User: The target is a protein from Corchorus olitorius with a plant-type leucine-rich repeat N-terminal domain. Where does this 92-residue minibinder sit on it?

Target sequence: MATQSNLIVSLWYANLLLVGCFSTFVTGITMKGEETDREALLAIKSQIRHDPLGVTNSWNNSVALCRWEGIICGRRHQRVTMLDLSHKRLTSTLSPYVGNLSFLRYIDLGDNSFHGFIPPEIGRLSRLQTLVLANNSFGGTIPANLSHCSSLTWFNANRNNLVQNIPIELGDLLKLETLAVAYNNLTGELPTSLGNISTLQHIYLRENHLRGRVPETLGHLKSQSI

Starting binder: MSSSSSTVRYPPRPSPDAIAWLEERAAAVNGSDGRARLEVDGDRVTVSNADGSPAIRLRIEDSSVRLRPFPGADDPAVQEVLRLVLSDLFDD

This is the structural model for those sequences.
Amino acid sequence: MATQSNLIVSLWYANLLLVGCFSTFVTGITMKGEETDREALLAIKSQIRHDPLGVTNSWNNSVALCRWEGIICGRRHQRVTMLDLSHKRLTSTLSPYVGNLSFLRYIDLGDNSFHGFIPPEIGRLSRLQTLVLANNSFGGTIPANLSHCSSLTWFNANRNNLVQNIPIELGDLLKLETLAVAYNNLTGELPTSLGNISTLQHIYLRENHLRGRVPETLGHLKSQSI
Amino acid sequence: MSSSSSTVRYPPRPSPDAIAWLEERAAAVNGSDGRARLEVDGDRVTVSNADGSPAIRLRIEDSSVRLRPFPGADDPAVQEVLRLVLSDLFDD
């Protein structure tokens, strides 16, 4: 009786250890992905010069990552899938560490005072479907690396200070539906490679310094004003 | 910032399983002591205030989700339910 009772207790203890080991291993994998996402978001926060609404006050280790304001995680994997800081009166640059949020599908930084460059590291975001940078002060070029966002359907950088040509590489965005870069300082001609994008429905180009004709390869567009 | 004319479009394609997950979510939300309600009617999703009035309506489309706010949309209880809805819509 005592020996059987000790065996039962030992089996219970062994099962608890096994469950504990599995939980630790799963937690360890989750913590690596979560830690990568956390570090990237804290790098983004570190670039914010002015946060008058206190949006990123919740971005600290005392708050679970998936409950940070402006952050949505996926139901199952608990990785960051949406970054929404739109309309927050932020003054900031965009950290290259945004490219480490590998599960991002949606970024909206619209209607803030973001400045500096669009980081080429954005091209690491192979799951990104929506990128809204509209109504900011982003300068520099549209990075050619944006073409590596092979899932991108919606790119809106209207009303910024973007310069130089629209990269020919954007023709590689074969799922793109909307290209909106109106009210910038873009120059050169519209790349004919955009005609490779059979999904493209809307192009907004007005109020730039673009020259030349709209390529005939874009005749399928249901476009807003070009 | 937004008025009723400021319908928000979330262009990312929703998960094909999202409606089933949202129906499960609605049961959990409505069975809790929370101050907000969740109703799912096919591709139409409503987050309601405690008094039953709509606070947020979403329309699930083939390649996007449209969101329309109403009075009460900024309430913390409504925003918490919205956070869960968005988590279900845009999972991998």
């Amino acid at each position: 009786m005592a020996t059987q009772s000790n065996l039962i207790v030992s089996l219970w203890y062994a099962n608890l250890l096994l469950v504990g080991c599995f939980s630790t291993f799963v937690t360890g994998i989750t913590m690596k992905g979560e830690e990568t996402d956390r570090e990237a978001l804290l790098a983004i926060k570190s670039q914010i010069r002015h946060d008058p609404l206190g949006v990123t006050n919740s971005w600290n280790n005392s708050v679970a990552l998936c409950r940070w304001e402006g952050i949505i995680c996926g139901r199952r994997h608990q990785r960051v899938t949406m970054l929404d800081l739109s309309h927050k009166r932020l003054t900031s640059t965009l950290s290259p560490y945004v490219g480490n949020l590998s599960f991002l599908r949606y970024i909206d930084l619209g209607d803030n005072s973001f400045h500096g460059f669009i980081p080429p590291e954005i091209g690491r975001l192979s799951r990104l479907q929506t990128l809204v940078l509209a109504n900011n002060s982003f300068g520099g070029t549209i990075p050619a690396n944006l073409s590596h966002c092979s899932s991108l359907t919606w790119f809106n950088a209207n009303r910024n200070n973007l310069v130089q040509n629209i990269p020919i590489e954007l023709g590689d965005l074969l799922k793109l539906e909307t290209l909106a870069v109106a009210y910038n300082n873009l120059t050169g001609e519209l790349p004919t490679s955009l005609g490779n994008i059979s999904t493209l429905q809307h192009i907004y180009l007005r109020e730039n310094h673009l020259r030349g004709r709209v390529p005939e390869t874009l005749g399928h567009l249901k476009s807003q004003s070009i | 910032m937004s008025s009723s004319s400021s319908t928000v479009r979330y262009p990312p394609r929703p998960s094909p399983d999202a409606i089933a997950w949202l129906e499960e979510r609605a049961a959990a939300v409505n069975g809790s002591d929370g101050r907000a309600r969740l109703e799912v009617d096919g591709d139409r999703v409503t987050v309601s205030n405690a008094d039953g009035s709509p606070a947020i309506r979403l329309r699930i489309e083939d390649s996007s989700v449209r969101l329309r706010p109403f009075p009460g949309a900024d309430d913390p209880a409504v925003q918490e339910v919205l956070r869960l809805v968005l988590s279900d819509l845009f999972d991998d």

Model: It covers target strands bearing Ile72, Met82, Tyr106 and Trp154, and a positively charged loop around Arg75 and Arg76. All structures and binding effects here are computed, with no binder made or tested. Each candidate is compared with the template, the best design so far.

User: What does the swap D91S do? The binder's Asp91, in its tail, forms a salt bridge with the target's Arg76 and hydrogen-bonds to that loop's backbone.

Model: The candidate scores above the starting design and becomes the template. Ser91 gives up Arg76 but still touches the target's Gly74, Arg75 and Arg105. Elsewhere, binder Arg13 pairs with target Glu177, and binder Arg83 bonds to the backbone of target Cys66. A smaller residue may let the binder settle differently.

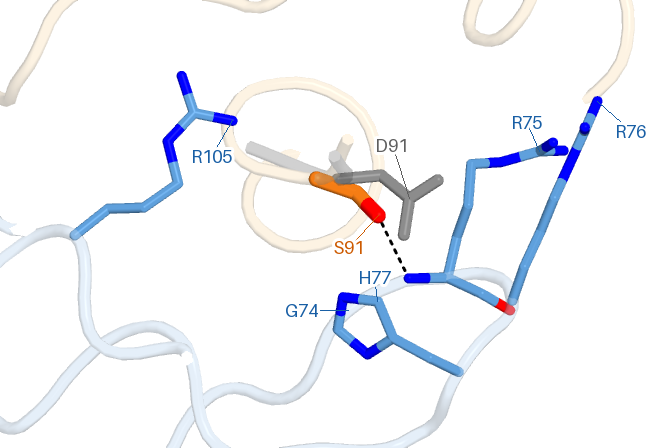
D91S near target Arg75, Arg76 and Arg105, with the old side chain gray, the new one orange and target residues blue. Dashes in these pictures mark polar contacts in a single prediction; only those that persist from model to model count as bonds in the text.

User: And D92M? The binder's terminal Asp92 makes a salt bridge with the target's Arg127.

Model: It underperforms badly in silico, and no reliable placement emerges. Methionine cannot supply the negative charge that probably suits this arginine-rich surface.

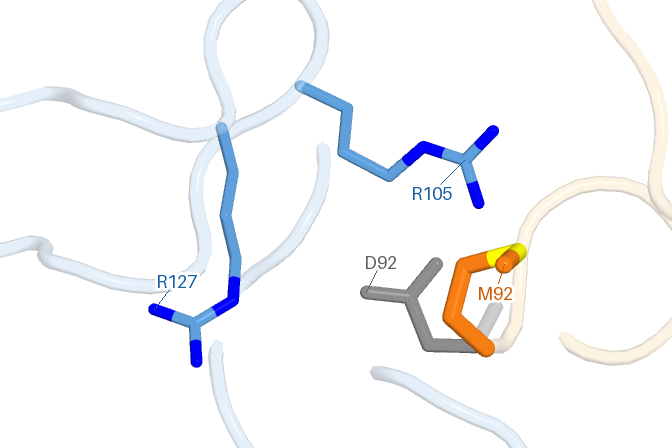
D92M with target Arg105 and Arg127.

User: Ser87, in the binder's second helix, hydrogen-bonds to the backbone of target Cys73 and Arg75. How does S87N fare?

Model: It is predicted to bind far more weakly, and its position on the target is uncertain. Asparagine can also form hydrogen bonds, but may be too bulky so close to the target's backbone.

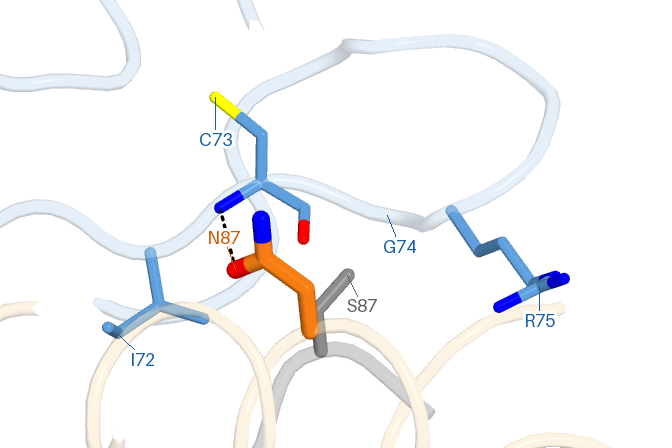
S87N beside the target stretch from Ile72 to Arg75.

User: What about R83A? On the same helix, Arg83 bonds to the backbone of target Cys66 and Ile71 and rests against Arg67 and Ile72.

Model: That scores far below the template, without a dependable bound structure. Alanine probably lacks the reach for either the bonding or the packing.

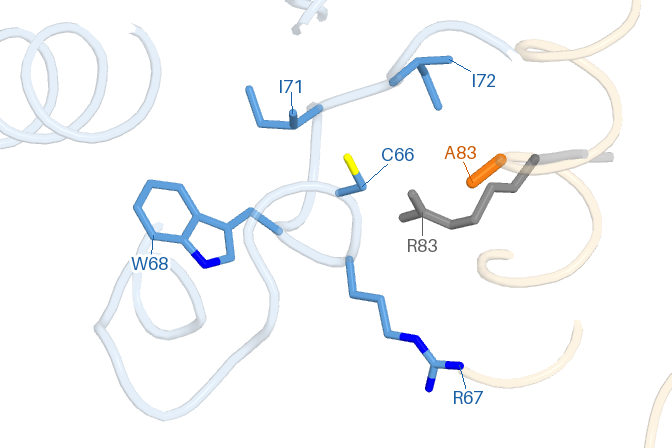
R83A with target Cys66, Arg67, Ile71 and Ile72.

User: The binder's Leu86 lies against the target's Ile72. What happens with L86E?

Model: The swap is expected to reduce affinity sharply, and the binder finds no convincing orientation. Pressing a charge against a hydrophobic side chain is likely costly.

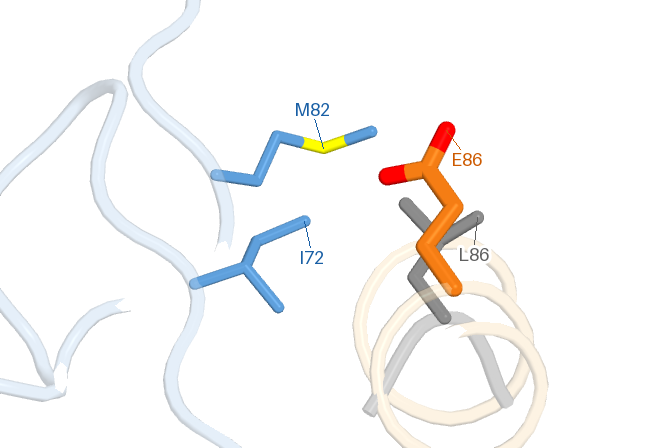
L86E with target Ile72 and Met82.

User: How about W21R+E24R in the binder's first helix? Trp21 leans on the target's Arg75, and Glu24 forms a salt bridge with it.

Model: This candidate falls far below the template's score, with no trustworthy model of the complex. Added positive charge facing Arg75 suggests repulsion, though the swaps cannot be judged separately.

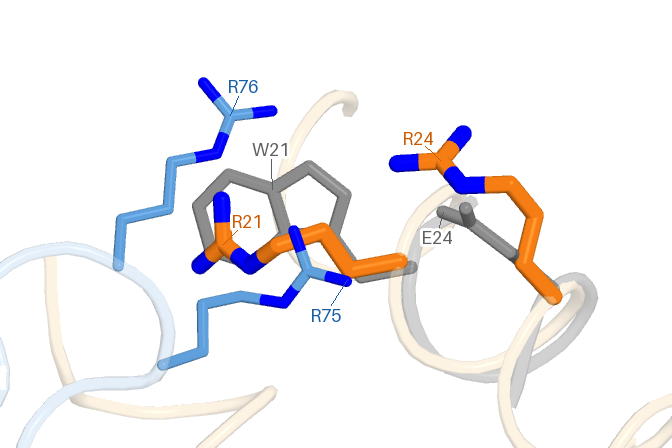
W21R+E24R laid onto the template's pose, with target Arg75 and Arg76.

User: What of R13L? This binder loop arginine pairs with target Glu177, while its backbone bonds to Arg105 and Gln129.

Model: Predicted binding is much weaker, and the docking is unresolved. Leucine cannot pair with Glu177, which may remove an anchor for the loop.

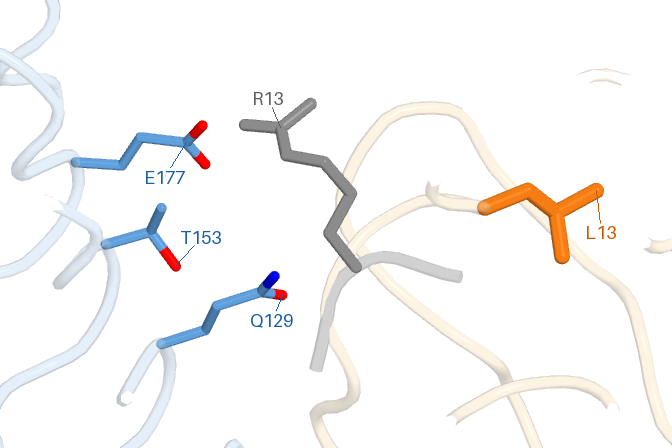
R13L laid onto the template's pose, with target Gln129, Thr153 and Glu177.

User: Nearby, the binder's Pro11 sits against the target's Tyr106. What does P11M change?

Model: It greatly outperforms the template in silico and replaces it, joining D91S. Met11 itself only grazes target Thr130, but its neighbors shift. Binder Arg9 now meets target Met82 and Tyr106, and the backbone of binder Tyr10 bonds to Thr130, although binder Arg13 loses its salt bridge. Removing proline's ring may free the backbone to fit better.

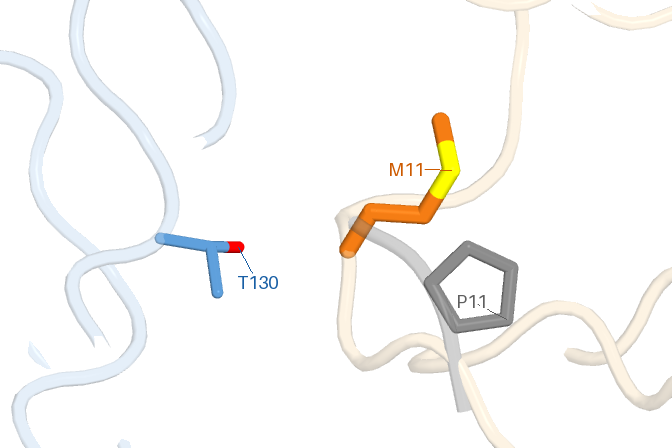
P11M near target Thr130, with the old binder laid onto the new pose.

User: And E80R+F90Y? Binder Glu80 pairs with target Arg67, while binder Phe90 contacts Met82 and Tyr106 and bonds to Thr81 through its backbone.

Model: Together they are expected to reduce affinity greatly. Arg80 hardly reaches Arg67, and Tyr90 keeps Met82 but shifts toward the target's Arg105. The charge reversal is a plausible cause, though the added hydroxyl may contribute.

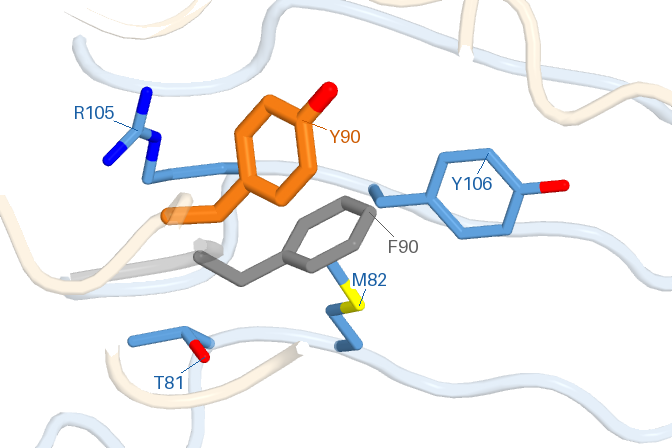
F90Y with target Thr81, Met82, Arg105 and Tyr106.

User: What about M1Y+L86V? The binder's Met1 has no lasting target contact, and its Leu86 touches Ile72.

Model: The pair scores far below the template. Tyr1 also makes no lasting contact, while Val86 touches target Ile72 and Met82, so their contacts do not explain the drop. Valine's shorter, branched side chain suits helices less well than leucine's, but its effect is not isolated.

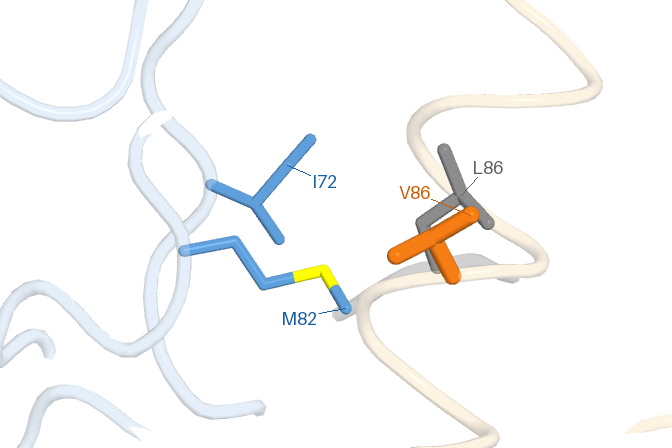
L86V with target Ile72 and Met82.

User: Tyr10, in the binder's first strand, rests on target Trp154 and makes a backbone bond to Thr130. How does Y10L do?

Model: It scores about level with the template, which stays. Leu10 still contacts Trp154, and binder Arg9 switches to polar contacts with target Tyr106 and Asp108. An aromatic ring seems dispensable here.

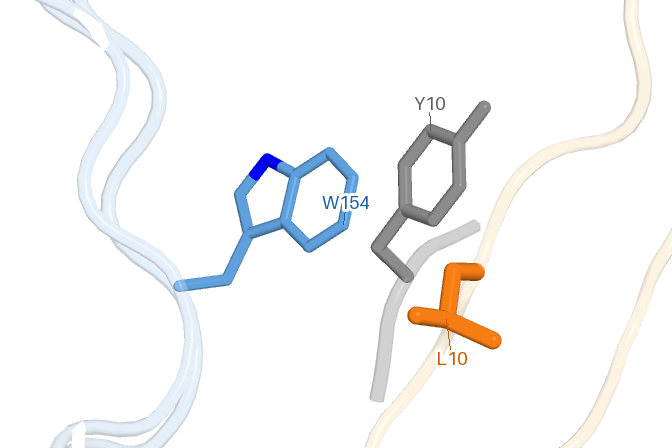
Y10L with target Trp154.

User: What does W21K do alone? The binder's Trp21 currently lies against target Arg75 and Arg76.

Model: It is predicted to bind far more weakly. Lys21 still touches Arg75 but brings a like charge close to it, probably unfavorably. The salt bridge from binder Glu24 also disappears.

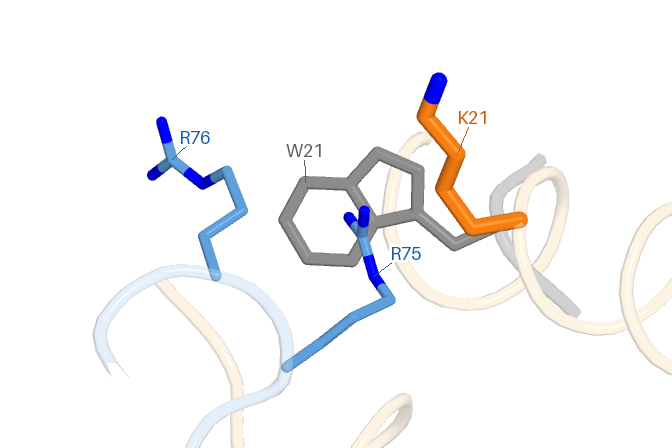
W21K with target Arg75 and Arg76.

User: And W21H, replacing that same tryptophan?

Model: Predicted affinity is essentially unchanged, so the template is kept. His21 rests on the target's Arg75, and a mostly neutral ring appears sufficient. Binder Glu24 loses its salt bridge here too, so that loss alone is unlikely to explain lysine's result.

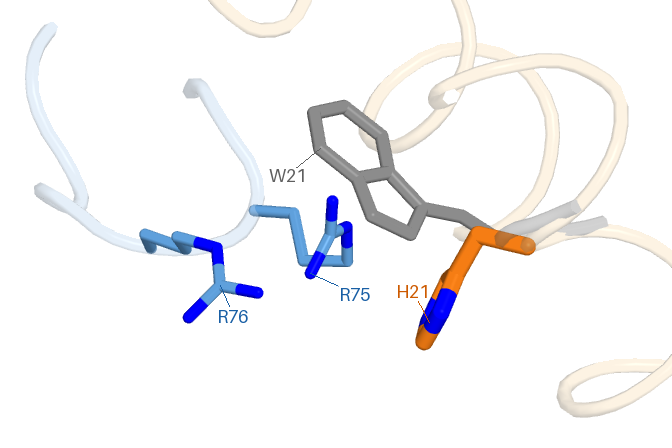
W21H with target Arg75 and Arg76.

User: What about P12V+S15D in the binder's loop? Pro12 touches target Gln129 and Thr153, and Ser15 has no consistent contact.

Model: The pair is expected to enhance affinity and enters the template alongside D91S+P11M. Val12 lies on target Tyr106, while Asp15 makes no stable contact. Binder Tyr10 takes over from Arg9 against target Met82 and Tyr106, and the backbone of binder Met11 bonds to Thr130. Loop repacking or the extra negative charge could help, but neither swap can take sole credit.

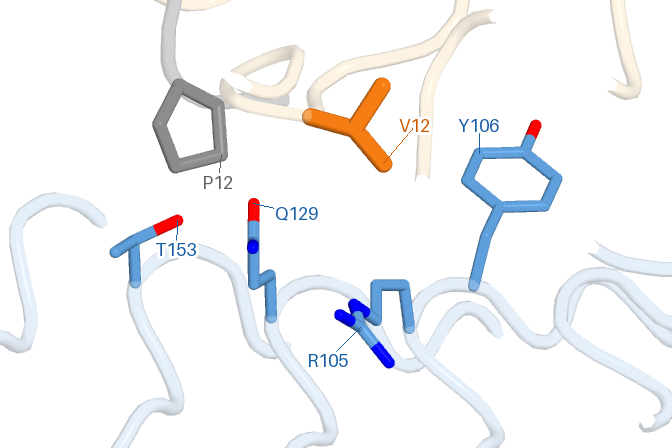
P12V with target Arg105, Tyr106, Gln129 and Thr153.

User: How does S87A+F90K fare? Both binder residues make backbone bonds with target Arg75, and Phe90 also nestles against Thr81, Met82 and Arg105.

Model: It underperforms heavily in silico. Ala87 only brushes the target stretch from Ile72 to Arg75. Lys90 stays by Arg105 and bonds to Gln129, but leaves Thr81 and Met82. Lost aromatic packing and a positive charge beside Arg105 may hurt, as may the missing serine hydroxyl.

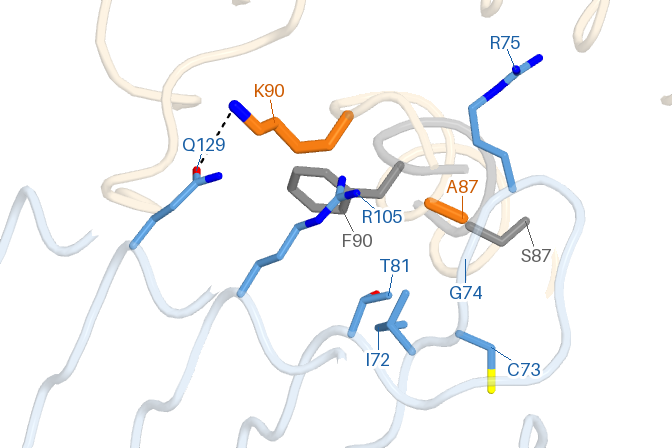
S87A+F90K with target Ile72, Arg75, Thr81, Arg105 and Gln129.

User: What does R13L do on this template? Binder Arg13 again pairs with target Glu177, and its backbone bonds to Gln129.

Model: It scores below the template, though by less than before. Leu13 makes backbone bonds to target Arg105 and Gln129 but loses the salt bridge. The revised loop may depend less on that charge pair.

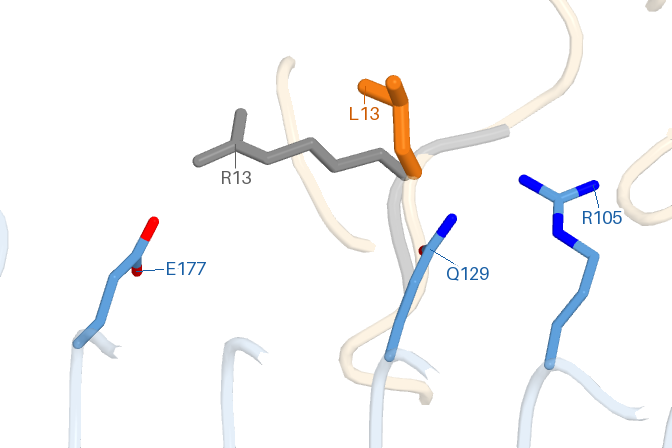
R13L with target Arg105, Gln129 and Glu177.

User: And W21K+E24R? Binder Trp21 still leans on target Arg75, and Glu24 pairs with it.

Model: The candidate is predicted to bind much more weakly. Neither new residue keeps a steady hold on the target, and binder Ser87 loses its backbone bond to Arg75. Repulsion from that arginine is again the likely reason.

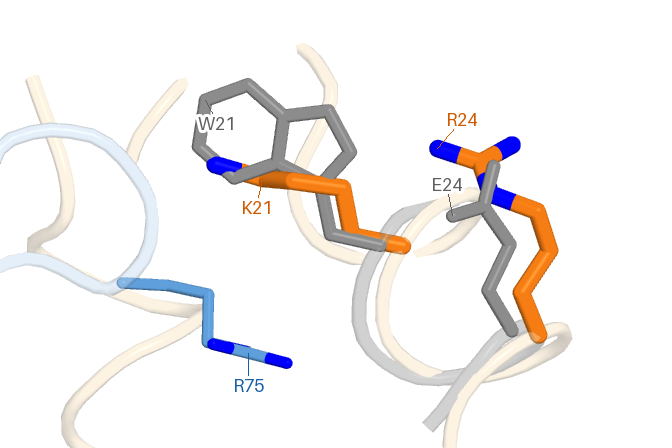
W21K+E24R with target Arg75.

User: Which design comes out best overall?

Model: The template carrying P11M+P12V+S15D+D91S scores far above the start, and its interface is predicted with confidence.

Final binder: MSSSSSTVRYMVRPDPDAIAWLEERAAAVNGSDGRARLEVDGDRVTVSNADGSPAIRLRIEDSSVRLRPFPGADDPAVQEVLRLVLSDLFSD

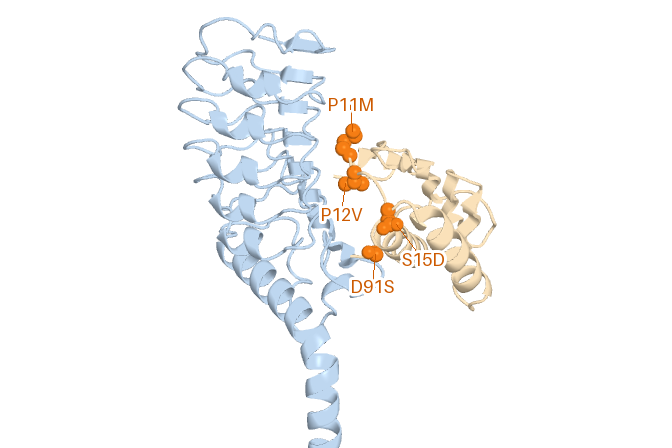
The whole final complex, with the target pale blue, the binder pale orange and the changed side chains as orange spheres.

User: So what does this target want from a binder?

Model: The predictions favor hydrophobic residues at binder positions 10 to 12, facing target Met82, Tyr106 and Trp154. Tyrosine or leucine serves at 10, and methionine is preferred to proline at 11. Valine at 12 is supported only together with aspartate at 15. Binder Arg13 suits the target's Glu177.

In the second helix and tail, they favor the binder's long Arg83, Leu86 against target Ile72, small serines at 87 and 91, and an acidic Asp92. Binder Glu24, Glu80 and Phe90 also look worth keeping, though they change only in paired swaps. Position 21 suits a neutral ring against target Arg75.

The main things to avoid appear to be added positive charge facing the target's arginines, an acid against its Ile72, and extra bulk at binder position 87.